Student: Our target is a Tir chaperone family protein from Bacteria, though the sequence may be only one domain of it. The nanobody covers a face of it made mostly of neighbouring strands, greasy in the middle, with charged and polar residues around the rim. Here are the two starting sequences.
Target: MVRHPEAPMENPKIAQVNNFIRQFSEQLGIPLRPVDESGFTYIARGSATLGINVFPEQNVLIFLAFIMDLPEKKQLPLFSKLLELNLLKTKDGAFAVDFTEKKIYLRALRGLEGLDYPEFVDLVRTLSEVADEWDDKLKAEFPS
Starting nanobody: EVQLVESGGGLVQAGGSLRLSCVASGITSFSFRMAWYRQPPGNERDWVATIFHGLWNDADSVKGRFTVSRDNAKNTLYLQMNSLEPEDTATYYCWDGLSTIWGQGTLVTVSS

Predicted structure:
Amino acid sequence: MVRHPEAPMENPKIAQVNNFIRQFSEQLGIPLRPVDESGFTYIARGSATLGINVFPEQNVLIFLAFIMDLPEKKQLPLFSKLLELNLLKTKDGAFAVDFTEKKIYLRALRGLEGLDYPEFVDLVRTLSEVADEWDDKLKAEFPS
Amino acid sequence: EVQLVESGGGLVQAGGSLRLSCVASGITSFSFRMAWYRQPPGNERDWVATIFHGLWNDADSVKGRFTVSRDNAKNTLYLQMNSLEPEDTATYYCWDGLSTIWGQGTLVTVSS
Repeated sequence: MVRHPEAPMENPKIAQVNNFIRQFSEQLGIPLRPVDESGFTYIARGSATLGINVFPEQNVLIFLAFIMDLPEKKQLPLFSKLLELNLLKTKDGAFAVDFTEKKIYLRALRGLEGLDYPEFVDLVRTLSEVADEWDDKLKAEFPS
Repeated sequence: EVQLVESGGGLVQAGGSLRLSCVASGITSFSFRMAWYRQPPGNERDWVATIFHGLWNDADSVKGRFTVSRDNAKNTLYLQMNSLEPEDTATYYCWDGLSTIWGQGTLVTVSS
């Protein structure tokens, strides 16, 4: 039996992550957005939205969740808190400040080589849970 | 609210170059990632290129000819288009994939 080639239009790295998302959607029993041709999708969980982007040329996967706007007051206590959380609570991710946009995100970068389905699901679950737990807590403790 | 304003389009001869700009405001996800799309006359919008900080991806049809970049200090997204072909004629849009409203875009016309 001659093997047929894969569908030639979809990038293999995007297809890899789309296979994970299809499996996760089936496991959860709910529809999830596929990765589009630009490499982007997102998953909503509780109050948080976890953005996911595939970058085939660099062979990486980026996770990003918006947490809060950067407040004008009490920045040093906030940054101290974020550094402590990065050590204790964020596991594979880290809180980060974007001073250009004045935003605080939770982010993680994972190489695509060797990434399998259980690892992908663990990243999505863990990062979504951290983002959901801390977005409201940080906004409440450090209001704009 | 998100506002995305594209500029830099115009008429250019085949083989020429053009640089498009996009200024974004009100976007919670601008640092997340931004992308260029284009809509050829009478056709659907097509994805062109994406950038997230130093990471990027582009469509096969523009690979090697277009370069997406970002100037964080100016909060501006760029598309450098080289070796332009008549099939690159389109209205070009920037978009973050989450906004519900597209801007006016900027028209690029490539003559043979």
How does the nanobody sit there?

Tutor: In the greasy middle are the target's Phe40, Phe55, Ile62 and Leu64. Phe32 in CDR1 and Phe52 and Leu55 in CDR2 rest against them, and Leu98 in CDR3 reaches Phe40 and Tyr42. At the rim, the binder's Lys63 and Arg70 form salt bridges with the target's Glu57 and Glu101. Residue numbers simply count along each chain, not by an antibody scheme. The poses and binding effects we discuss are plausible, but all are computed and none has been measured.

Student: The first step has two substitutions in CDR1, I27V and S31E. What were the old residues doing?

Tutor: Very little. Ile27 lightly touches the target's Glu101 and Lys103, and Ser31 lightly touches Glu101 and Tyr105. With both changes, predicted binding is weaker, so the starting design remains the current lead. The model no longer gives a pose worth trusting, so there are no new contacts to read. One likely reason is charge: S31E puts an acid near the target's own Glu101. The two changes were not separated, though.

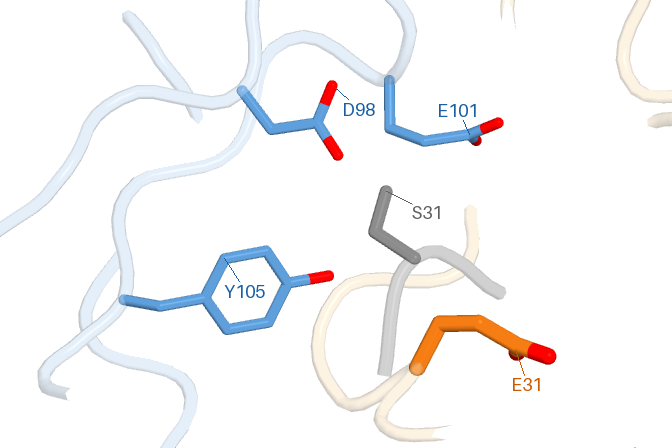
S31E in close-up near the target's Asp98, Glu101 and Tyr105, with the old side chain in gray, the new one in orange and the target in blue. The close-ups each come from a single predicted structure, whose polar contacts are dashed; some don't hold up in repeat predictions, and the text doesn't count them.

Student: Next come F32I in CDR1 and N57P in CDR2. What is at stake?

Tutor: Phe32 lies against the target's Phe40, Gly51 and Leu64, in the greasy middle. Asn57 rests on Pro56, nearer the edge. Predicted binding is far weaker with the pair, and the lead does not change. Again the model finds no reliable pose. Isoleucine is still greasy but lacks the aromatic ring, and proline is rigid, so either could plausibly be to blame.

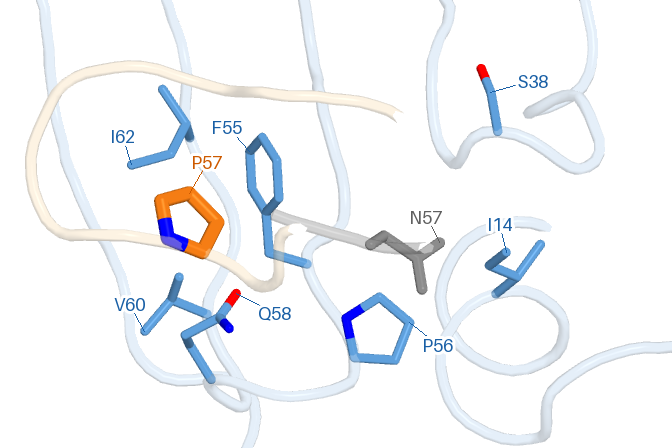
N57P in close-up, with the target's Phe55, Pro56 and Gln58 among the residues drawn.

Student: Then W56T and N57Y, side by side in CDR2?

Tutor: Trp56 packs against the target's Glu57, and its backbone hydrogen-bonds to Gln58. Asn57 is still on Pro56. This pair also makes predicted binding far weaker, and the starting design stays in front. No dependable pose comes back. Tyrosine is much bulkier than asparagine and may crowd this spot, but the loss of tryptophan came at the same time, so the blame can't be assigned.

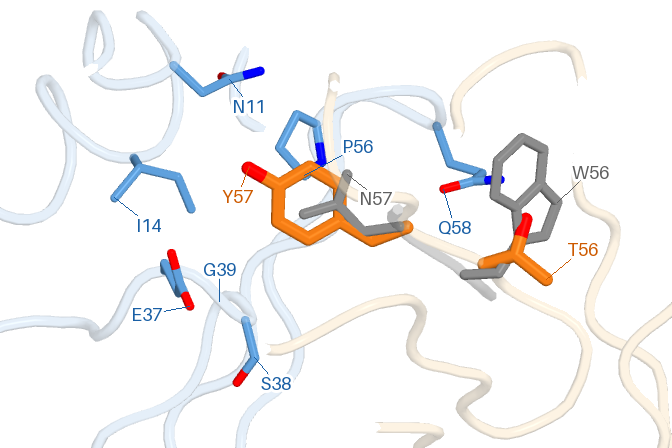
W56T and N57Y in close-up, with the target's Ser38, Pro56 and Gln58 among the residues drawn.

Student: What about N57S, on its own?

Tutor: The residue replaced is the same Asn57 that packs on the target's Pro56. Here predicted binding is stronger, and the Ser57 design becomes the current lead. Serine only grazes Phe55, Pro56 and Glu57, so the listed contacts don't explain the gain. At most, a small polar residue seems to be accepted here.

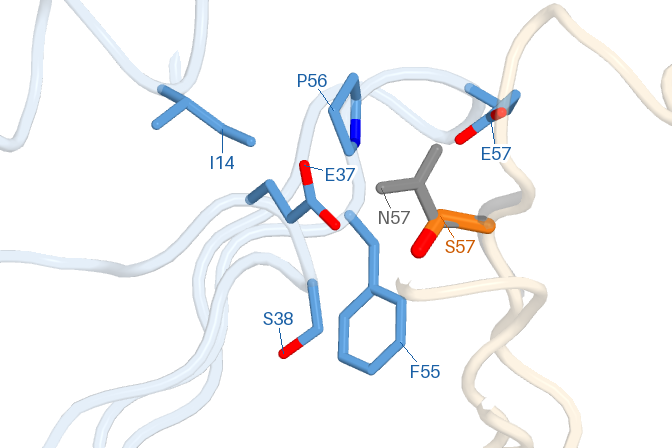
N57S in close-up, beside the target's Phe55, Pro56 and Glu57.

Student: Now R33N in CDR1 together with F52L in CDR2?

Tutor: In the current lead, Arg33 packs on the target's Phe40, while Phe52 packs on Phe55, Ile62 and Leu64. The double substitution gives stronger predicted binding, and it is carried forward. Asn33 keeps its contact with Phe40 and adds a hydrogen bond to the target's Asn53. Leu52 packs on Asn53, Phe55 and Leu64. Nearby, the binder's Phe32 now reaches Gly51 and Phe66, and His53 reaches Leu64, while Phe30 lets go of Gly51. A polar partner for Asn53 may help, but this step alone can't divide the credit.

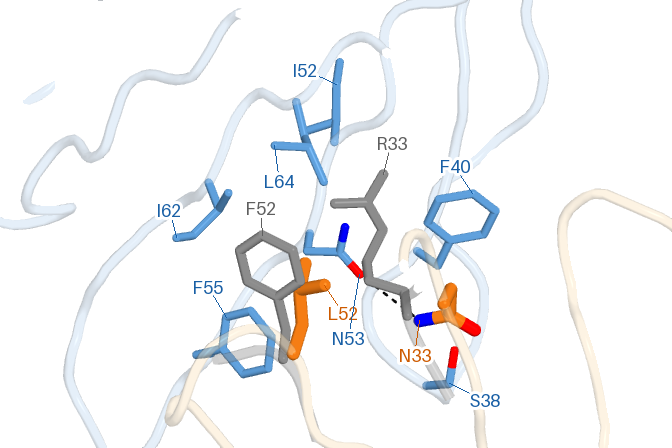
R33N and F52L in close-up, with the target's Phe40, Asn53, Phe55 and Leu64 among the residues drawn.

Student: The next step is L52F, which puts the phenylalanine back but keeps Asn33. What does that tell us?

Tutor: It tests position 52 by itself. Leu52 is packing on the target's Asn53, Phe55 and Leu64. With phenylalanine restored, predicted binding is far weaker, so Leu52 stays. The model offers no pose to rely on. Both side chains are greasy, so the likely difference is size: beside Asn33, the smaller leucine seems to fit better.

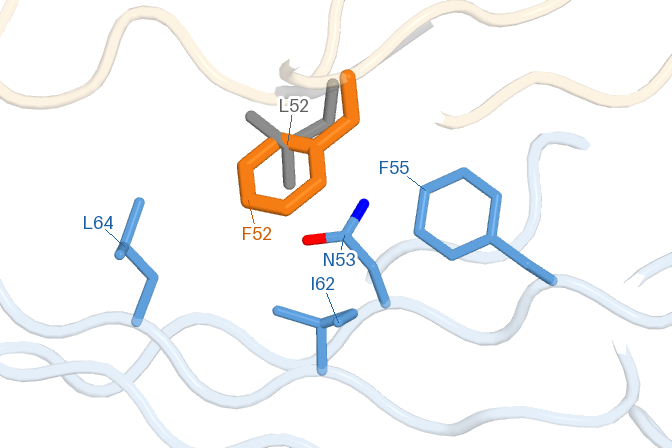
L52F in close-up, against the target's Asn53, Phe55, Ile62 and Leu64.

Student: Then T50N and L55E, both in CDR2?

Tutor: Thr50 makes only slight contact with the target's Ser38. Leu55 packs on Phe55 and Ile62. Predicted binding drops to far weaker, and the current lead holds. No trustworthy pose emerges. An acid at position 55 would place a negative charge against greasy residues, which is the likelier problem, although T50N was not tried separately.

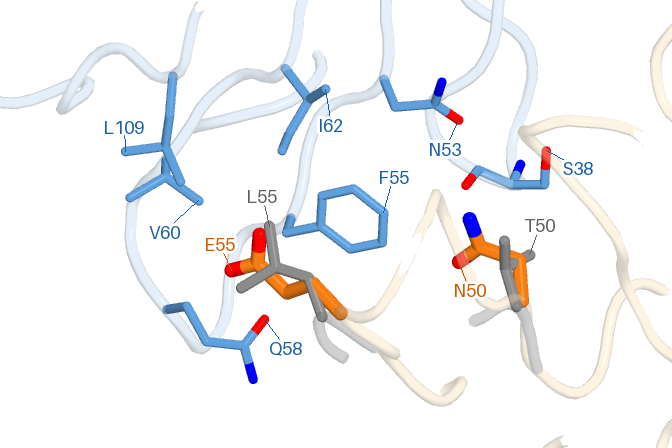
T50N and L55E in close-up, with the target's Ser38, Phe55, Val60 and Ile62 among the residues drawn.

Student: And F32E with L52I?

Tutor: Phe32 packs on the target's Gly51, Leu64, Ala65 and Phe66, and Leu52 on Asn53, Phe55 and Leu64. The pair is not carried forward, because predicted binding is far weaker. The interface can't be placed with confidence. The glutamate probably does much of the harm, since it puts charge where an aromatic ring met greasy neighbours. L52I is a milder change, but its share is unknown.

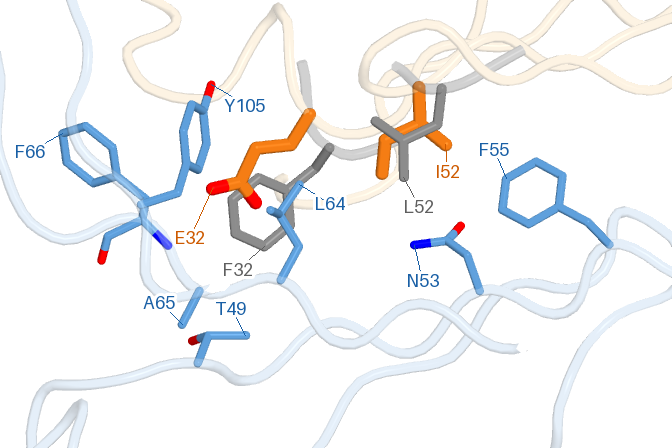
F32E and L52I in close-up, with the target's Asn53, Phe55, Leu64 and Phe66 among the residues drawn.

Student: What happens with N33L and W56T?

Tutor: Asn33 packs on the target's Phe40 and hydrogen-bonds to Asn53. Trp56 contributes a backbone hydrogen bond to Gln58. Once more predicted binding is far weaker, and the lead is unchanged. There is no confident placement to inspect. Leucine's side chain cannot hydrogen-bond to Asn53, which may matter, but W56T was changed alongside it.

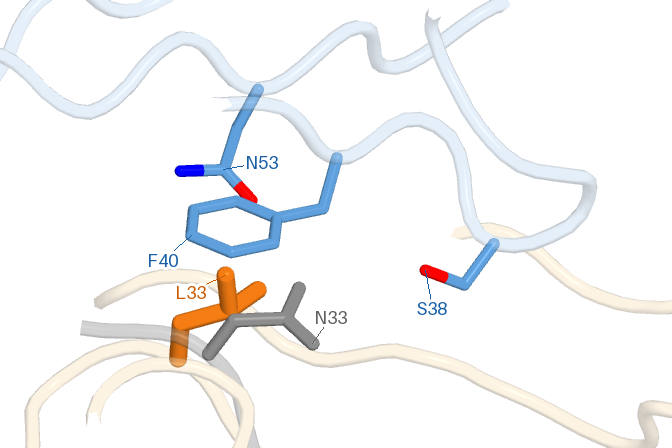
N33L in close-up, near the target's Ser38, Phe40 and Asn53.

Student: W56T appears again, now with D58Y. What does residue 58 face?

Tutor: Asp58, in CDR2, sits close to the target's Glu57, two negative charges near each other. Trp56 still has its backbone hydrogen bond to Gln58. This time predicted binding is stronger, and both substitutions join the current lead. Thr56 keeps that backbone bond, and Tyr58 touches Glu57 lightly. Elsewhere, Thr50 now packs on Phe55 and Leu52 on Ile62, while Phe32 loses Phe66. Removing the like charge is a reasonable explanation, though the pair was tested only together. It also shows that Thr56 can belong to a stronger predicted design.

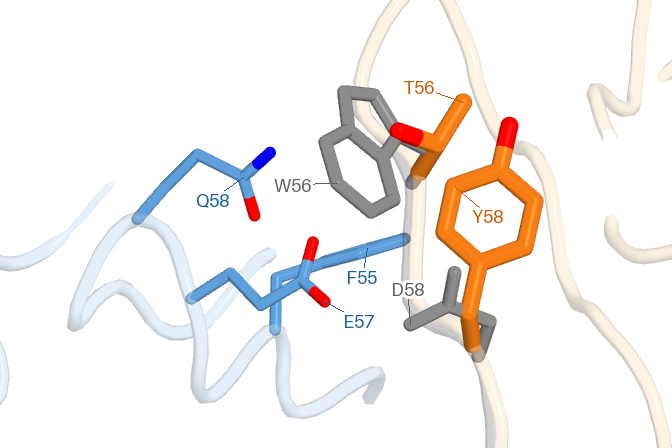
W56T and D58Y in close-up, beside the target's Phe55, Glu57 and Gln58.

Student: Next is L52H. Could a histidine use Asn53?

Tutor: Leu52 currently packs on the target's Asn53, Phe55, Ile62 and Leu64. The result is far weaker predicted binding, and leucine is kept. Yet histidine does hydrogen-bond to Asn53 and still packs on all four residues. The binder's His53 loses Leu64, and its Asn72 loses Glu101. Those small losses hardly account for so large a drop. Histidine's polarity among greasy neighbours may be part of it.

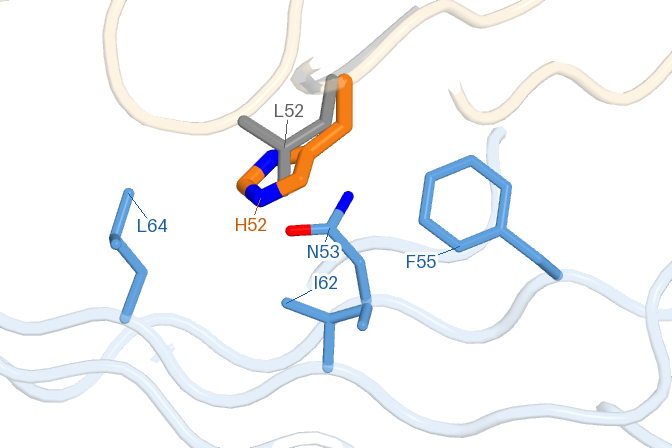
L52H in close-up, against the target's Asn53, Phe55, Ile62 and Leu64.

Student: And F32P, with nothing else changed?

Tutor: Phe32 packs on the target's Phe40, Gly51, Leu64 and Ala65. Predicted binding is weaker with proline, so phenylalanine remains. Pro32 reaches only Leu64 and Tyr105. Ser29 gains a hydrogen bond to Glu101 and Ser57 packs on Phe55, but Asn33 loses Phe40, Thr50 loses its hydrogen bond to the backbone of Ser38, and Asn72 loses Glu101. The smaller, non-aromatic side chain probably covers too little of the greasy middle.

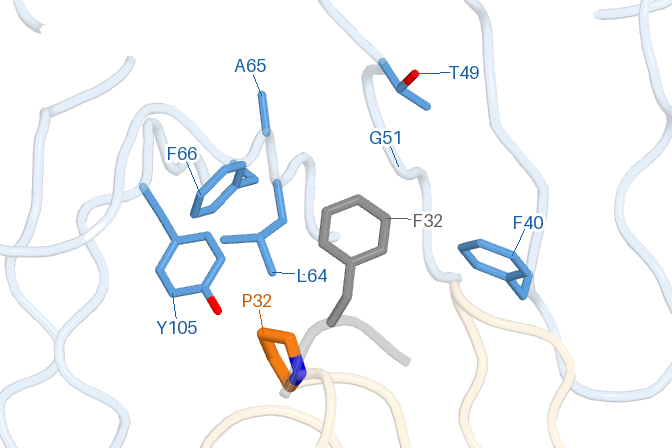
F32P in close-up, with the target's Phe40, Gly51, Leu64 and Tyr105 among the residues drawn.

Student: What do I27F and Y58F do together?

Tutor: Ile27 just grazes the target's Lys103, and Tyr58 just grazes Glu57. Predicted binding is about the same, so the lead is not replaced. Both phenylalanines touch the same residues as lightly as before, while Phe30 gains Phe66 and Phe32 gains Tyr105. Since the swapped residues sit at the margin, a small effect is unsurprising.

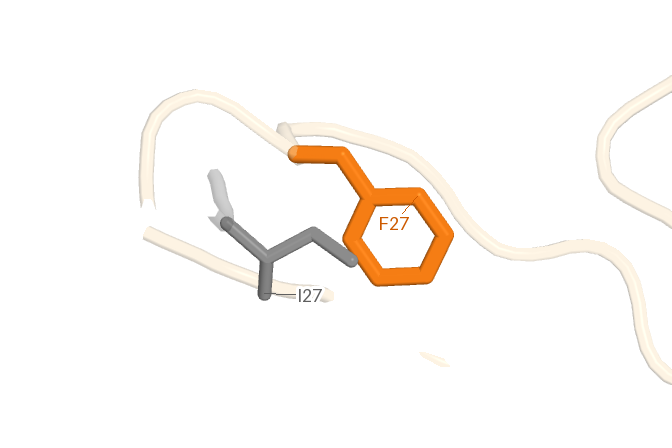
I27F in close-up, with no target residue near enough to be drawn.

Student: Now A35M, at the end of CDR1?

Tutor: Ala35 has only a faint contact with the target's Ser38. Predicted binding is stronger with methionine, and A35M is carried forward. Met35 itself still only brushes Ser38. Around it, the backbones of Thr28 and Ser31 gain hydrogen bonds to Lys103 and Tyr105, and Phe30 packs on Phe66. Against that, Asn33 loses Phe40, Trp47 loses a backbone hydrogen bond to Glu37, and Asn72 loses Glu101. Any benefit is probably indirect, through CDR1, but the mixed contacts don't settle it.

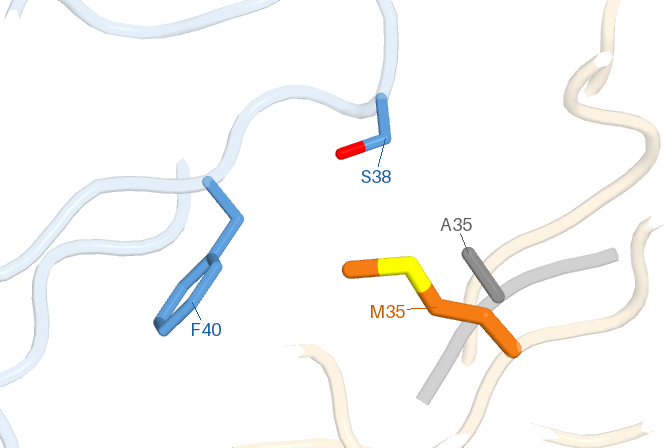
A35M in close-up, near the target's Ser38 and Phe40.

Student: And F30I, also in CDR1?

Tutor: Phe30 packs on the target's Phe66, Lys103 and Tyr105. Predicted binding is about the same with isoleucine, and the lead keeps Phe30. Ile30 only skims Tyr105, and Thr28 loses its backbone bond to Lys103, but Leu98 picks up Phe40. That new contact may offset some of the loss.

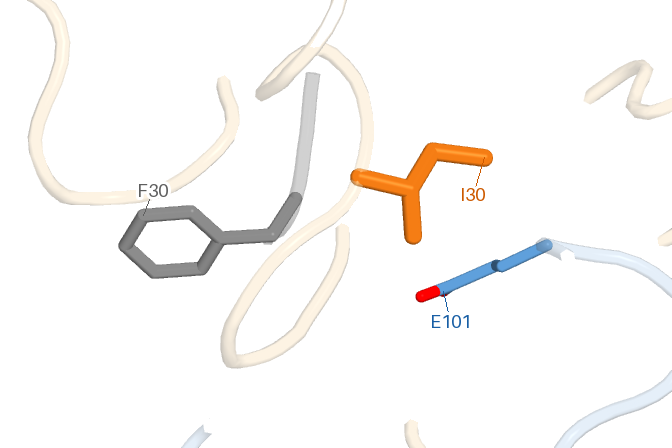
F30I in close-up, with the old binder laid onto the new pose near the target's Glu101.

Student: So which design finishes in front?

Tutor: The one that took on A35M. It also carries N57S, R33N, F52L, W56T and D58Y, and its predicted binding is far stronger than the starting design's.
Final nanobody: EVQLVESGGGLVQAGGSLRLSCVASGITSFSFNMMWYRQPPGNERDWVATILHGLTSYADSVKGRFTVSRDNAKNTLYLQMNSLEPEDTATYYCWDGLSTIWGQGTLVTVSS

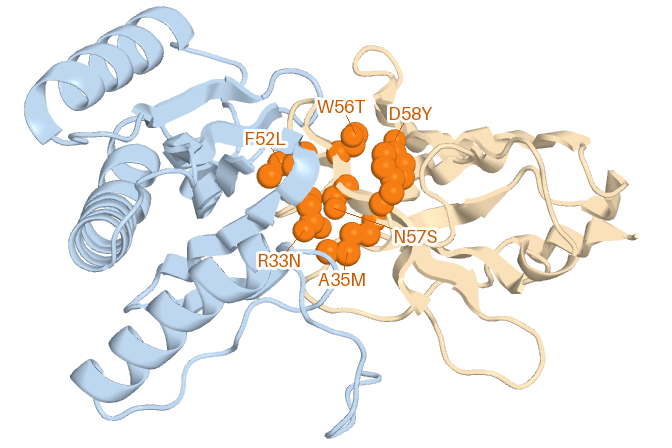
The whole final complex, with the target in pale blue, the binder in pale orange and the side chains that differ from the start as orange spheres.

Student: What, then, does this target want from a binder?

Tutor: The predictions favor a greasy centre with well-chosen polar contacts around it. Position 32 is best kept as phenylalanine, which covers the target's Phe40, Thr49, Gly51 and Leu64; proline alone weakens predicted binding, and isoleucine and glutamate appear only in failing pairs. Position 52 favors leucine: in the Asn33 background, phenylalanine and histidine each cost a great deal on their own. Leu55 suits Phe55, Val60 and Ile62, and an acid there looks risky, though it was tested only with T50N.

Around that centre, Asn33 can hydrogen-bond to Asn53, and Thr50 to the backbone of Ser38. Position 57 favors a small serine; proline and tyrosine did poorly, but always with a partner. Position 56 seems to matter mainly for its backbone bond to Gln58, so threonine can serve. Met35 helps for reasons the contacts leave unclear, while positions 27 and 30 tolerate the greasy swaps I27F, made with Y58F, and F30I.

Finally, mind the charges. The target's Glu57 and Glu101 pair with the binder's Lys63 and Arg70, which are worth keeping. Acids facing them, such as Asp58 or a glutamate at position 31, are better avoided, though both cases rest on paired substitutions.